# Redesigning a nanobody against a Streptomyces ANTAR domain protein

The starting design is a 126-residue nanobody (VHH) with no reliably predicted position on its target, an ANTAR domain-containing protein from Streptomyces. All structures and outcomes here are computed, and none has been confirmed by experiment.

Target sequence, possibly one domain of the protein: MPIDAAAHFPIERQYVAIERDDLLKKIAGLEKEVGQLRQALVSHAVIDQAIGMVITHGRLLPDQGWDVLRTVSQNTNTKVRLIAEQIVQWPYSGRLPQDIQQALEAALARA

Starting design: EVQLVESGGGVVQPGGSLRLSCAASGFSLSFYAMHWVRQAPGKGPEWVSSINPFGDITLYADSVKGRFTISRDNSKNTLYLQMNSLRPEDTALYYCARTGTDSDVDWPSLESIDYSSQGTLVTVSS

Predicted complex (target, then binder):
Amino acid sequence: MPIDAAAHFPIERQYVAIERDDLLKKIAGLEKEVGQLRQALVSHAVIDQAIGMVITHGRLLPDQGWDVLRTVSQNTNTKVRLIAEQIVQWPYSGRLPQDIQQALEAALARA
Amino acid sequence: EVQLVESGGGVVQPGGSLRLSCAASGFSLSFYAMHWVRQAPGKGPEWVSSINPFGDITLYADSVKGRFTISRDNSKNTLYLQMNSLRPEDTALYYCARTGTDSDVDWPSLESIDYSSQGTLVTVSS
């Protein structure tokens, strides 16, 4: 055996190992934060897209679109992001879930 | 009550044109993908064309591409099919149909349809 790595680790190597462990923890934390920020950007983009579709479909003023999505969310007990995902896919799927469609239709009638 | 009522069928010579209309009542057309379906005598239903709720995506069966145009006017709650360069094999009962919200199947599948009209006969013959 050229060396017993555990038995021949000097104090400097122990400090390097501790610093490497601290760096790995920081990298994992940063990766988690980057992942959370990327998800927030995706969620914001899809909500903005749904707002644009709602105001165009309902012939609303731009600031009314968020209120419509919030109302649909409240009345279906469903997160706004999930509703927005359904609306963005609506042109391609050709349908909305029945509860979302009914809530959207009612919210547009009030607006 | 949900109703779909079509019109515009009739007898036409080969190479002629017809425009079908489908008026919806009891629901807002603007929320639904819509379809034209035809059924020739002695055959099963054949999908012809579909249009999404917004009117910006249209789909056609290969047999009608370039000859038929689907359109909608949501303000009039009406679906249209412009049929040009008609052939004898286009002879069929034509009906319009709505995609249901309860189906697991997305458009343009016939299995996604929840309501359809009774149909209007188109006859292409000399």

Residues are numbered sequentially along each chain, not by an antibody scheme. Target residues are always labelled as such, and all others belong to the binder, whose three variable loops are CDR1, CDR2 and CDR3. Each variant is made from, and compared with, the best design so far, called the working design.

## Variant 1

Q: P53 and F54 lie in CDR2, with no contacts that can yet be assigned. What does P53→L + F54→W do?

A: Predicted binding is weaker, and the starting design is retained. The pair removes a backbone constraint and enlarges an aromatic ring, but neither design is placed well enough to show why that hurts.

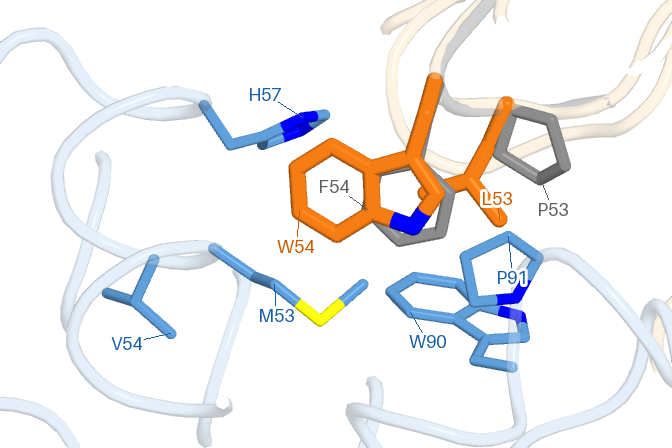
P53→L + F54→W near target M53, H57, W90 and P91, with the old binder overlaid on the new pose (old side chains gray, new ones orange, target residues blue). Only one of the repeated predictions is pictured each time, with dashes for its possible hydrogen bonds; the description keeps to bonds found in a majority of the models.

## Variant 2

Q: P53 and I57, both in CDR2, have no established partners. How does P53→I + I57→V fare?

A: The calculation disfavors it, so it is dropped. The binder's position remains uncertain. Both variants so far remove P53, hinting that proline helps shape this loop, although neither tests it alone.

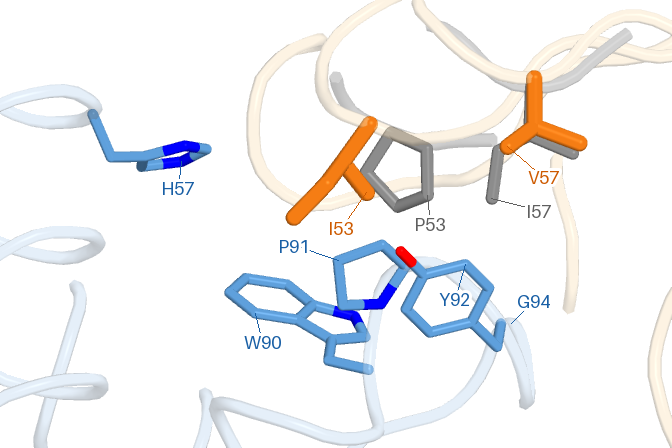
P53→I + I57→V beside target W90, P91, Y92 and G94.

## Variant 3

Q: D102 in CDR3 also has no assignable contacts. What follows from reversing its charge with D102→K?

A: The modelled interaction gets stronger, and this becomes the working design. The binder now takes a defined position, with K102 resting against target Q98. Lysine's long side chain may offer packing that aspartate cannot, or removing the negative charge may help the loop settle.

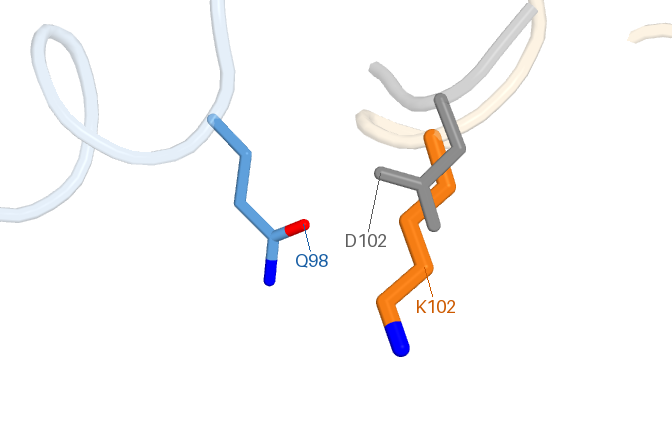
D102→K next to target Q98.

## Variant 4

Q: F31 in CDR1 nestles among target W90, Q101, L104 and E105, while D104 in CDR3 grazes target R95. What happens with F31→I + D104→Y?

A: Predicted binding is much weaker, and the pair is discarded. The binder no longer has a clear placement. Isoleucine probably cannot cover the surface that the flat phenyl ring does, though the bulky tyrosine could also be responsible.

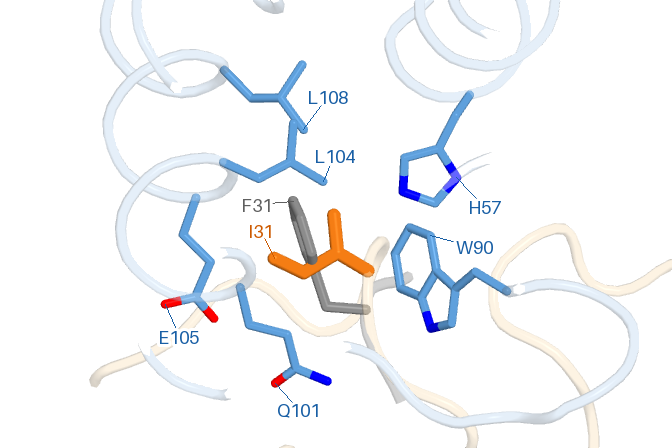
F31→I among target W90, Q101, L104 and E105.

## Variant 5

Q: T101 in CDR3 lies against target Q98. What is the effect of T101→Q?

A: It is predicted to be neutral, so the working design keeps threonine. The glutamine preserves the contact with target Q98 and reaches target Q101, adding packing and a hydrogen bond. That bond may only repay the cost of ordering a flexible side chain and stripping away its water.

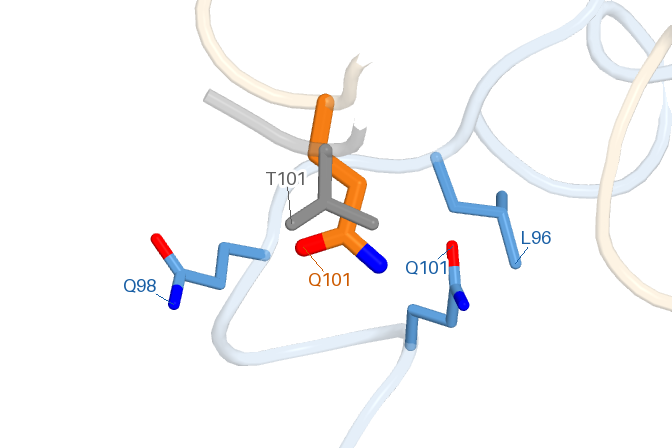
T101→Q with target L96, Q98 and Q101.

## Variant 6

Q: Y32 in CDR1 hydrogen-bonds to target Q101, and N52 in CDR2 to the backbone of target P91. How does the design respond to Y32→R + N52→D?

A: The modelled interaction gets far weaker, and neither replacement is kept. No dependable arrangement of the complex emerges. Aspartate cannot donate a hydrogen bond to a backbone carbonyl as asparagine can, and arginine differs from tyrosine in shape and charge. Either could account for the loss.

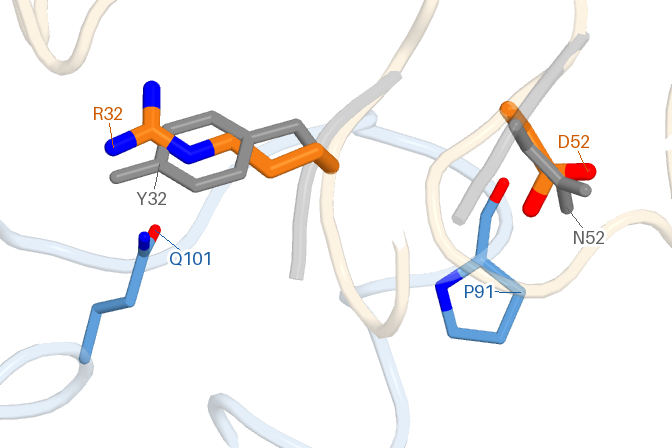
Y32→R + N52→D, overlaid on the earlier pose, with target P91 and Q101.

## Variant 7

Q: F31 contacts target W90, Q101, L104 and E105, and F54 sits against target M53, H57, W90 and P91. What does F31→L + F54→H do?

A: It is strongly disfavored by the calculation and set aside. The binder's position becomes uncertain. Leucine gives up an aromatic ring and histidine is smaller and more polar than phenylalanine, so hydrophobic packing around target W90 plausibly suffers at one or both sites.

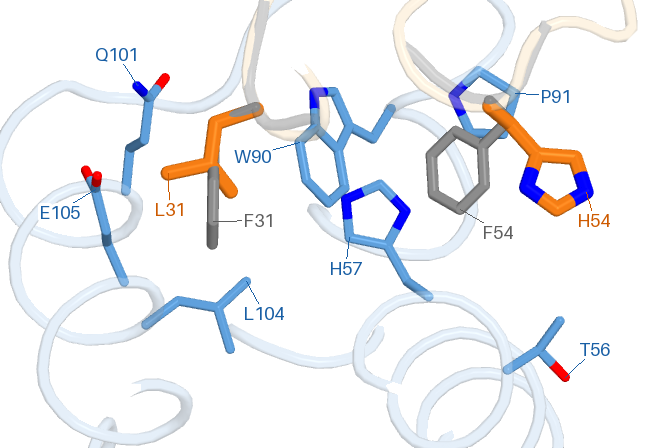
F31→L + F54→H, overlaid on the earlier pose, with target H57, W90, P91 and L104.

## Variant 8

Q: S30 in CDR1 lightly brushes target H57 and W90, as D104 does target R95. What comes of S30→W + D104→E?

A: The variant is predicted to bind much more weakly and is not adopted. Its contacts cannot be assigned. Since glutamate preserves the charge at 104, crowding by the large tryptophan seems the likelier cause, but the two are not tested separately.

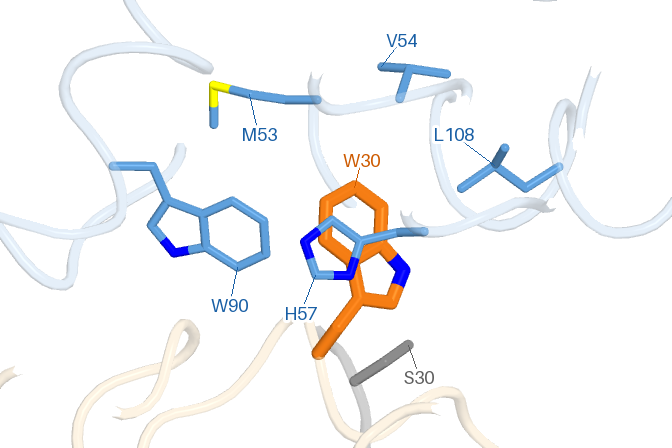
S30→W near target M53, H57, W90 and L108.

## Variant 9

Q: T101 touches target Q98, and D106, further along CDR3, forms a salt bridge with target R95. How does T101→Q + D106→P fare?

A: Predicted binding is stronger, and both replacements enter the working design. Q101 packs against target Q98 and Q101 and hydrogen-bonds to the latter. P106 makes no lasting contact, but the backbones of G100 and V105 gain hydrogen bonds to target R95.

Because T101→Q alone is neutral in the same background, the gain appears to need the proline, by itself or together with glutamine. Proline may hold CDR3 in a shape whose backbone bonds outweigh the lost salt bridge.

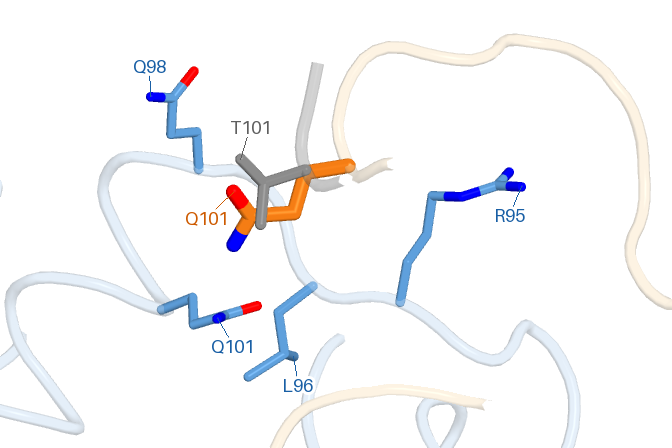
T101→Q beside target R95, L96, Q98 and Q101.

## Variant 10

Q: S112, late in CDR3, makes only glancing contact with target R95. What does S112→A change?

A: Predicted binding is about the same, and serine stays. Alanine skims target R95 just as lightly, suggesting that the hydroxyl contributes little. Elsewhere, S30 gains a hydrogen bond to target H57 while F54 loses its packing against that residue.

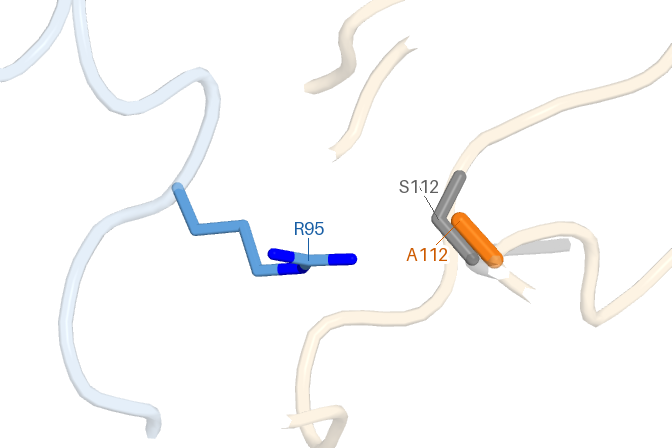
S112→A next to target R95.

## Variant 11

Q: In CDR3, the backbone of S103 hydrogen-bonds to target R95. W107 lies across target Y92, S93 and G94 and hydrogen-bonds to the backbone of target Y92. What happens with S103→H + W107→S?

A: The pair is predicted to be highly deleterious and is rejected. The binder loses its defined position. Serine cannot reproduce tryptophan's broad surface or reach, which is a likely cause, though histidine might also disturb the loop near target R95.

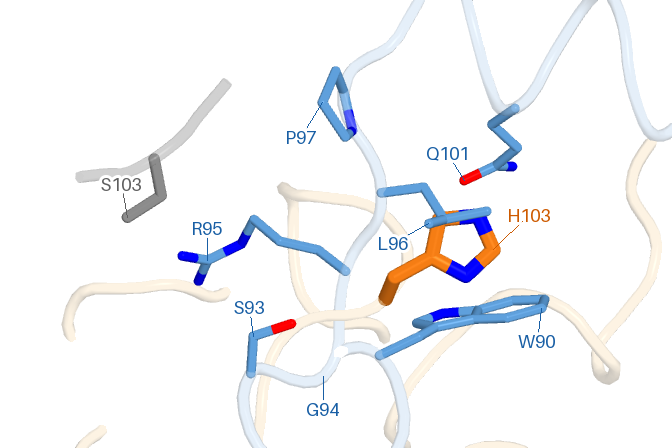
S103→H, overlaid on the earlier pose, with target S93, G94, R95 and L96.

## Variant 12

Q: N52 hydrogen-bonds to the backbone of target P91, and F54 contacts target M53, H57, W90 and P91. What is the result of N52→S + F54→R?

A: The modelled interaction gets much weaker, leaving the working design unchanged. The variant cannot be placed with confidence. Serine may be too short to keep the hydrogen bond, and arginine would bring a charge into a largely nonpolar patch.

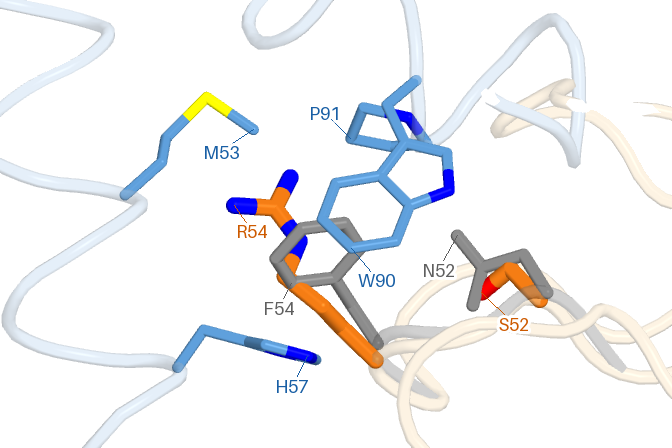
N52→S + F54→R, overlaid on the earlier pose, with target M53, H57, W90 and P91.

## Variant 13

Q: The backbone of S30 hydrogen-bonds to target H57, part of the patch that F54 covers. How does S30→T + F54→G turn out?

A: The calculation strongly disfavors it, and it goes no further. No trustworthy contacts remain. Glycine removes the whole ring at 54 and loosens the backbone, probably a greater disturbance than threonine's extra methyl group, although the pair cannot prove this.

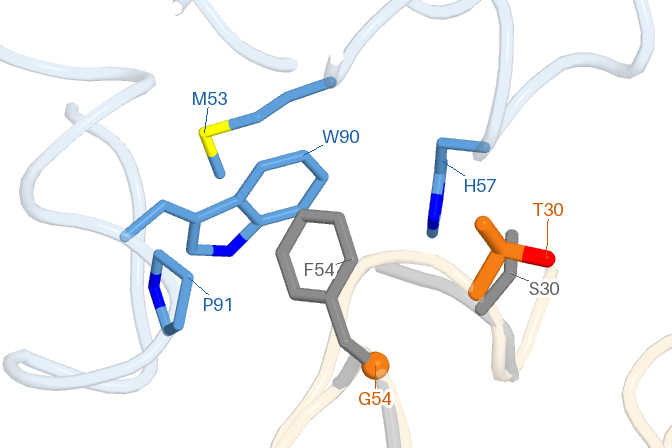
S30→T + F54→G, overlaid on the earlier pose, with target M53, H57, W90 and P91.

## Variant 14

Q: Y32 hydrogen-bonds to target Q101, and S112 just reaches target R95. What does Y32→T + S112→Q do?

A: The variant is predicted to bind more weakly and is dropped. T32 only grazes target G94 and Q101, while Q112 stays in marginal contact with target R95. F31 gains a backbone hydrogen bond to target W90 and packing against target L108, but V105 loses its backbone bond to target R95. Threonine seems too short to replace tyrosine's bond, and the surrounding adjustments apparently do not compensate.

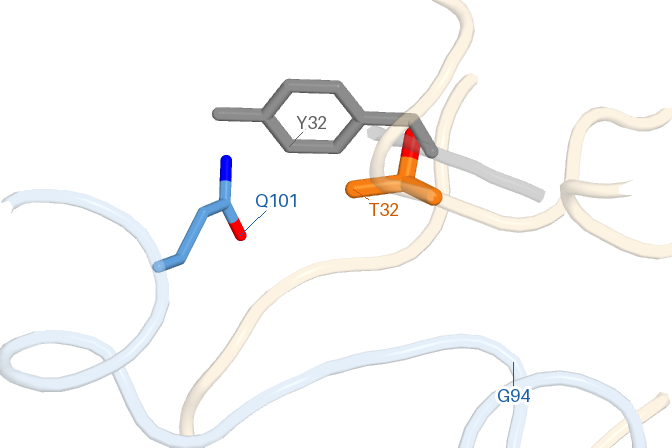
Y32→T near target G94 and Q101.

## Variant 15

Q: The binder's Q101 rests against target Q98 and Q101, hydrogen-bonding to the latter. W107 covers target Y92, S93 and G94 and bonds to the backbone there. What follows from Q101→S + W107→E?

A: Predicted binding is far weaker, so both replacements are discarded. The complex has no well-defined arrangement. Serine shortens the reach at 101, while glutamate lacks both the ring and the hydrogen-bond donor of tryptophan. Either loss could be enough.

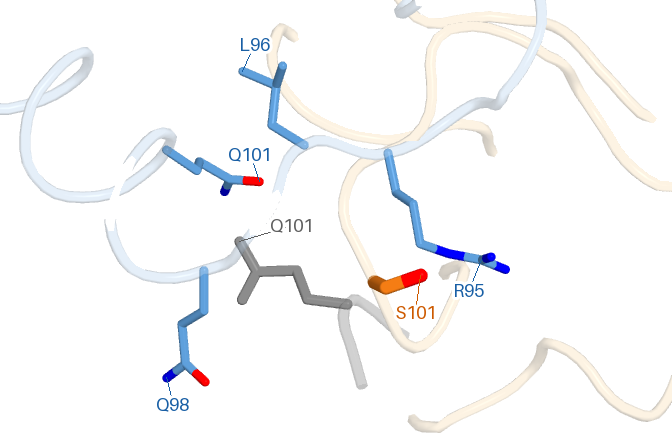
Q101→S, overlaid on the earlier pose, with target R95, L96, Q98 and Q101.

## Variant 16

Q: In CDR1, L29 has no consistent contact with the target, and S30 hydrogen-bonds through its backbone to target H57. What happens with L29→F + S30→N?

A: The variant is predicted to bind much more tightly and becomes the working design. N30 keeps the backbone bond and also packs against target H57, while F29 still has no regular partner on the target. Nearby, S28 gains a hydrogen bond and packing with target E105, and F31 now reaches target L96.

These gains suggest that the whole loop sits better. F29 may support it from within while N30 adds surface contact, but their shares cannot be separated.

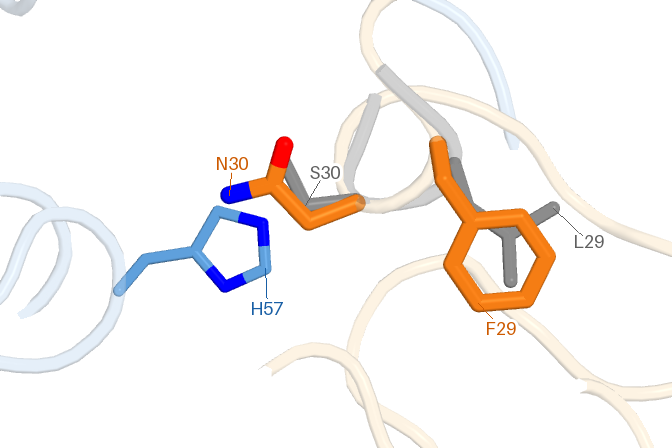
L29→F + S30→N beside target H57.

## Variant 17

Q: The binder's Q101 hydrogen-bonds to target Q101. What does Q101→S do on its own?

A: It is predicted to be severely deleterious, and glutamine stays. The binder can no longer be placed reliably. The lost hydrogen bond is an incomplete explanation, since threonine lacks it too and matches glutamine in variant 5. Serine may offer too little bulk, or the loop may depend more on glutamine now that P106 is present.

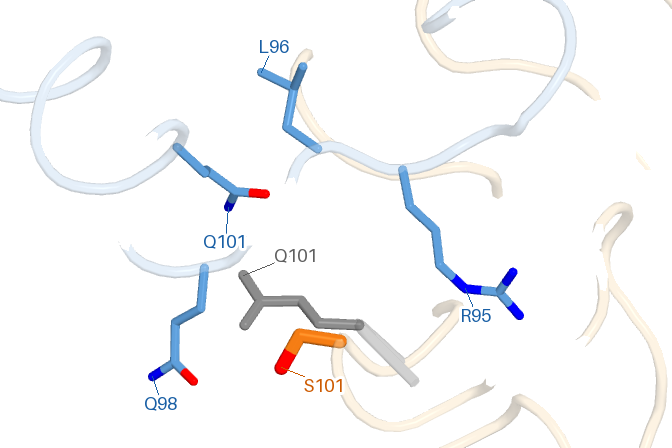
Q101→S, overlaid on the earlier pose, near target R95, Q98 and Q101.

## Variant 18

Q: D56 in CDR2 makes no persistent contact, and S112 brushes target R95. How does D56→T + S112→A fare?

A: The pair is predicted to be beneficial and is carried forward. T56 lightly touches target P91, and A112 remains at the fringe of target R95. Such faint contacts do not explain the gain. The earlier neutrality of S112→A points toward D56→T, but that comparison comes from a different background.

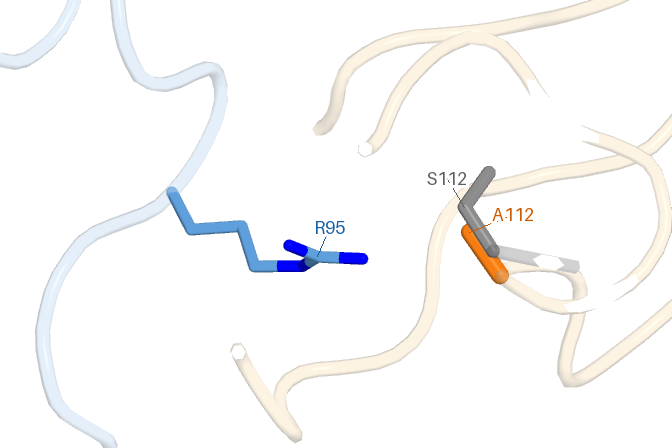
S112→A with target R95.

## The final design

Variant 18 is the best design overall, with far stronger predicted binding than the start and a confidently modelled interface. It carries L29→F + S30→N + D56→T + T101→Q + D102→K + D106→P + S112→A.

Final sequence: EVQLVESGGGVVQPGGSLRLSCAASGFSFNFYAMHWVRQAPGKGPEWVSSINPFGTITLYADSVKGRFTISRDNSKNTLYLQMNSLRPEDTALYYCARTGQKSDVPWPSLEAIDYSSQGTLVTVSS

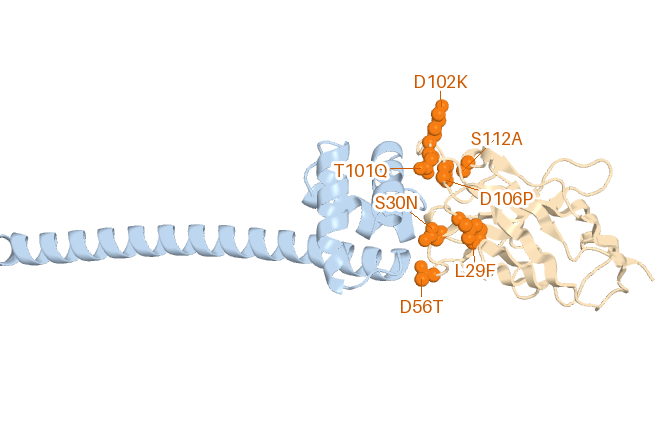
The whole final complex, with the target pale blue, the binder pale orange and side chains that differ from the start as orange spheres.

## What this target wants from a binder

The predictions favor aromatic side chains around target W90. F31 meets it along with target L96, Q101, L104, E105 and L108, and F54 meets it along with target M53, H57 and P91. Nearby, P53 rests on target W90 and G94, I57 on target Y92, and W107 on target S93 and G94. Every variant that replaces one of these binder residues is disfavored, though always with a second replacement present.

Around this core, the calculation favors hydrogen-bonding side chains with suitable reach: Y32 and Q101 for target Q101, N52 and W107 for the backbone of target P91 and Y92, N30 for target H57, and S28 for target E105. Target R95 is held by the CDR3 backbone at G100, K102 and V105, and the salt bridge from position 106 appears dispensable. Lysine is favored over aspartate at 102. F29 and P106 both arrive in favored pairs and may help by shaping their loops.

The predictions argue against serine at 101 and, less directly, against losing the large hydrophobic rings at 31, 54 and 107, crowding position 30, or giving up the hydrogen bonds at 32 and 52.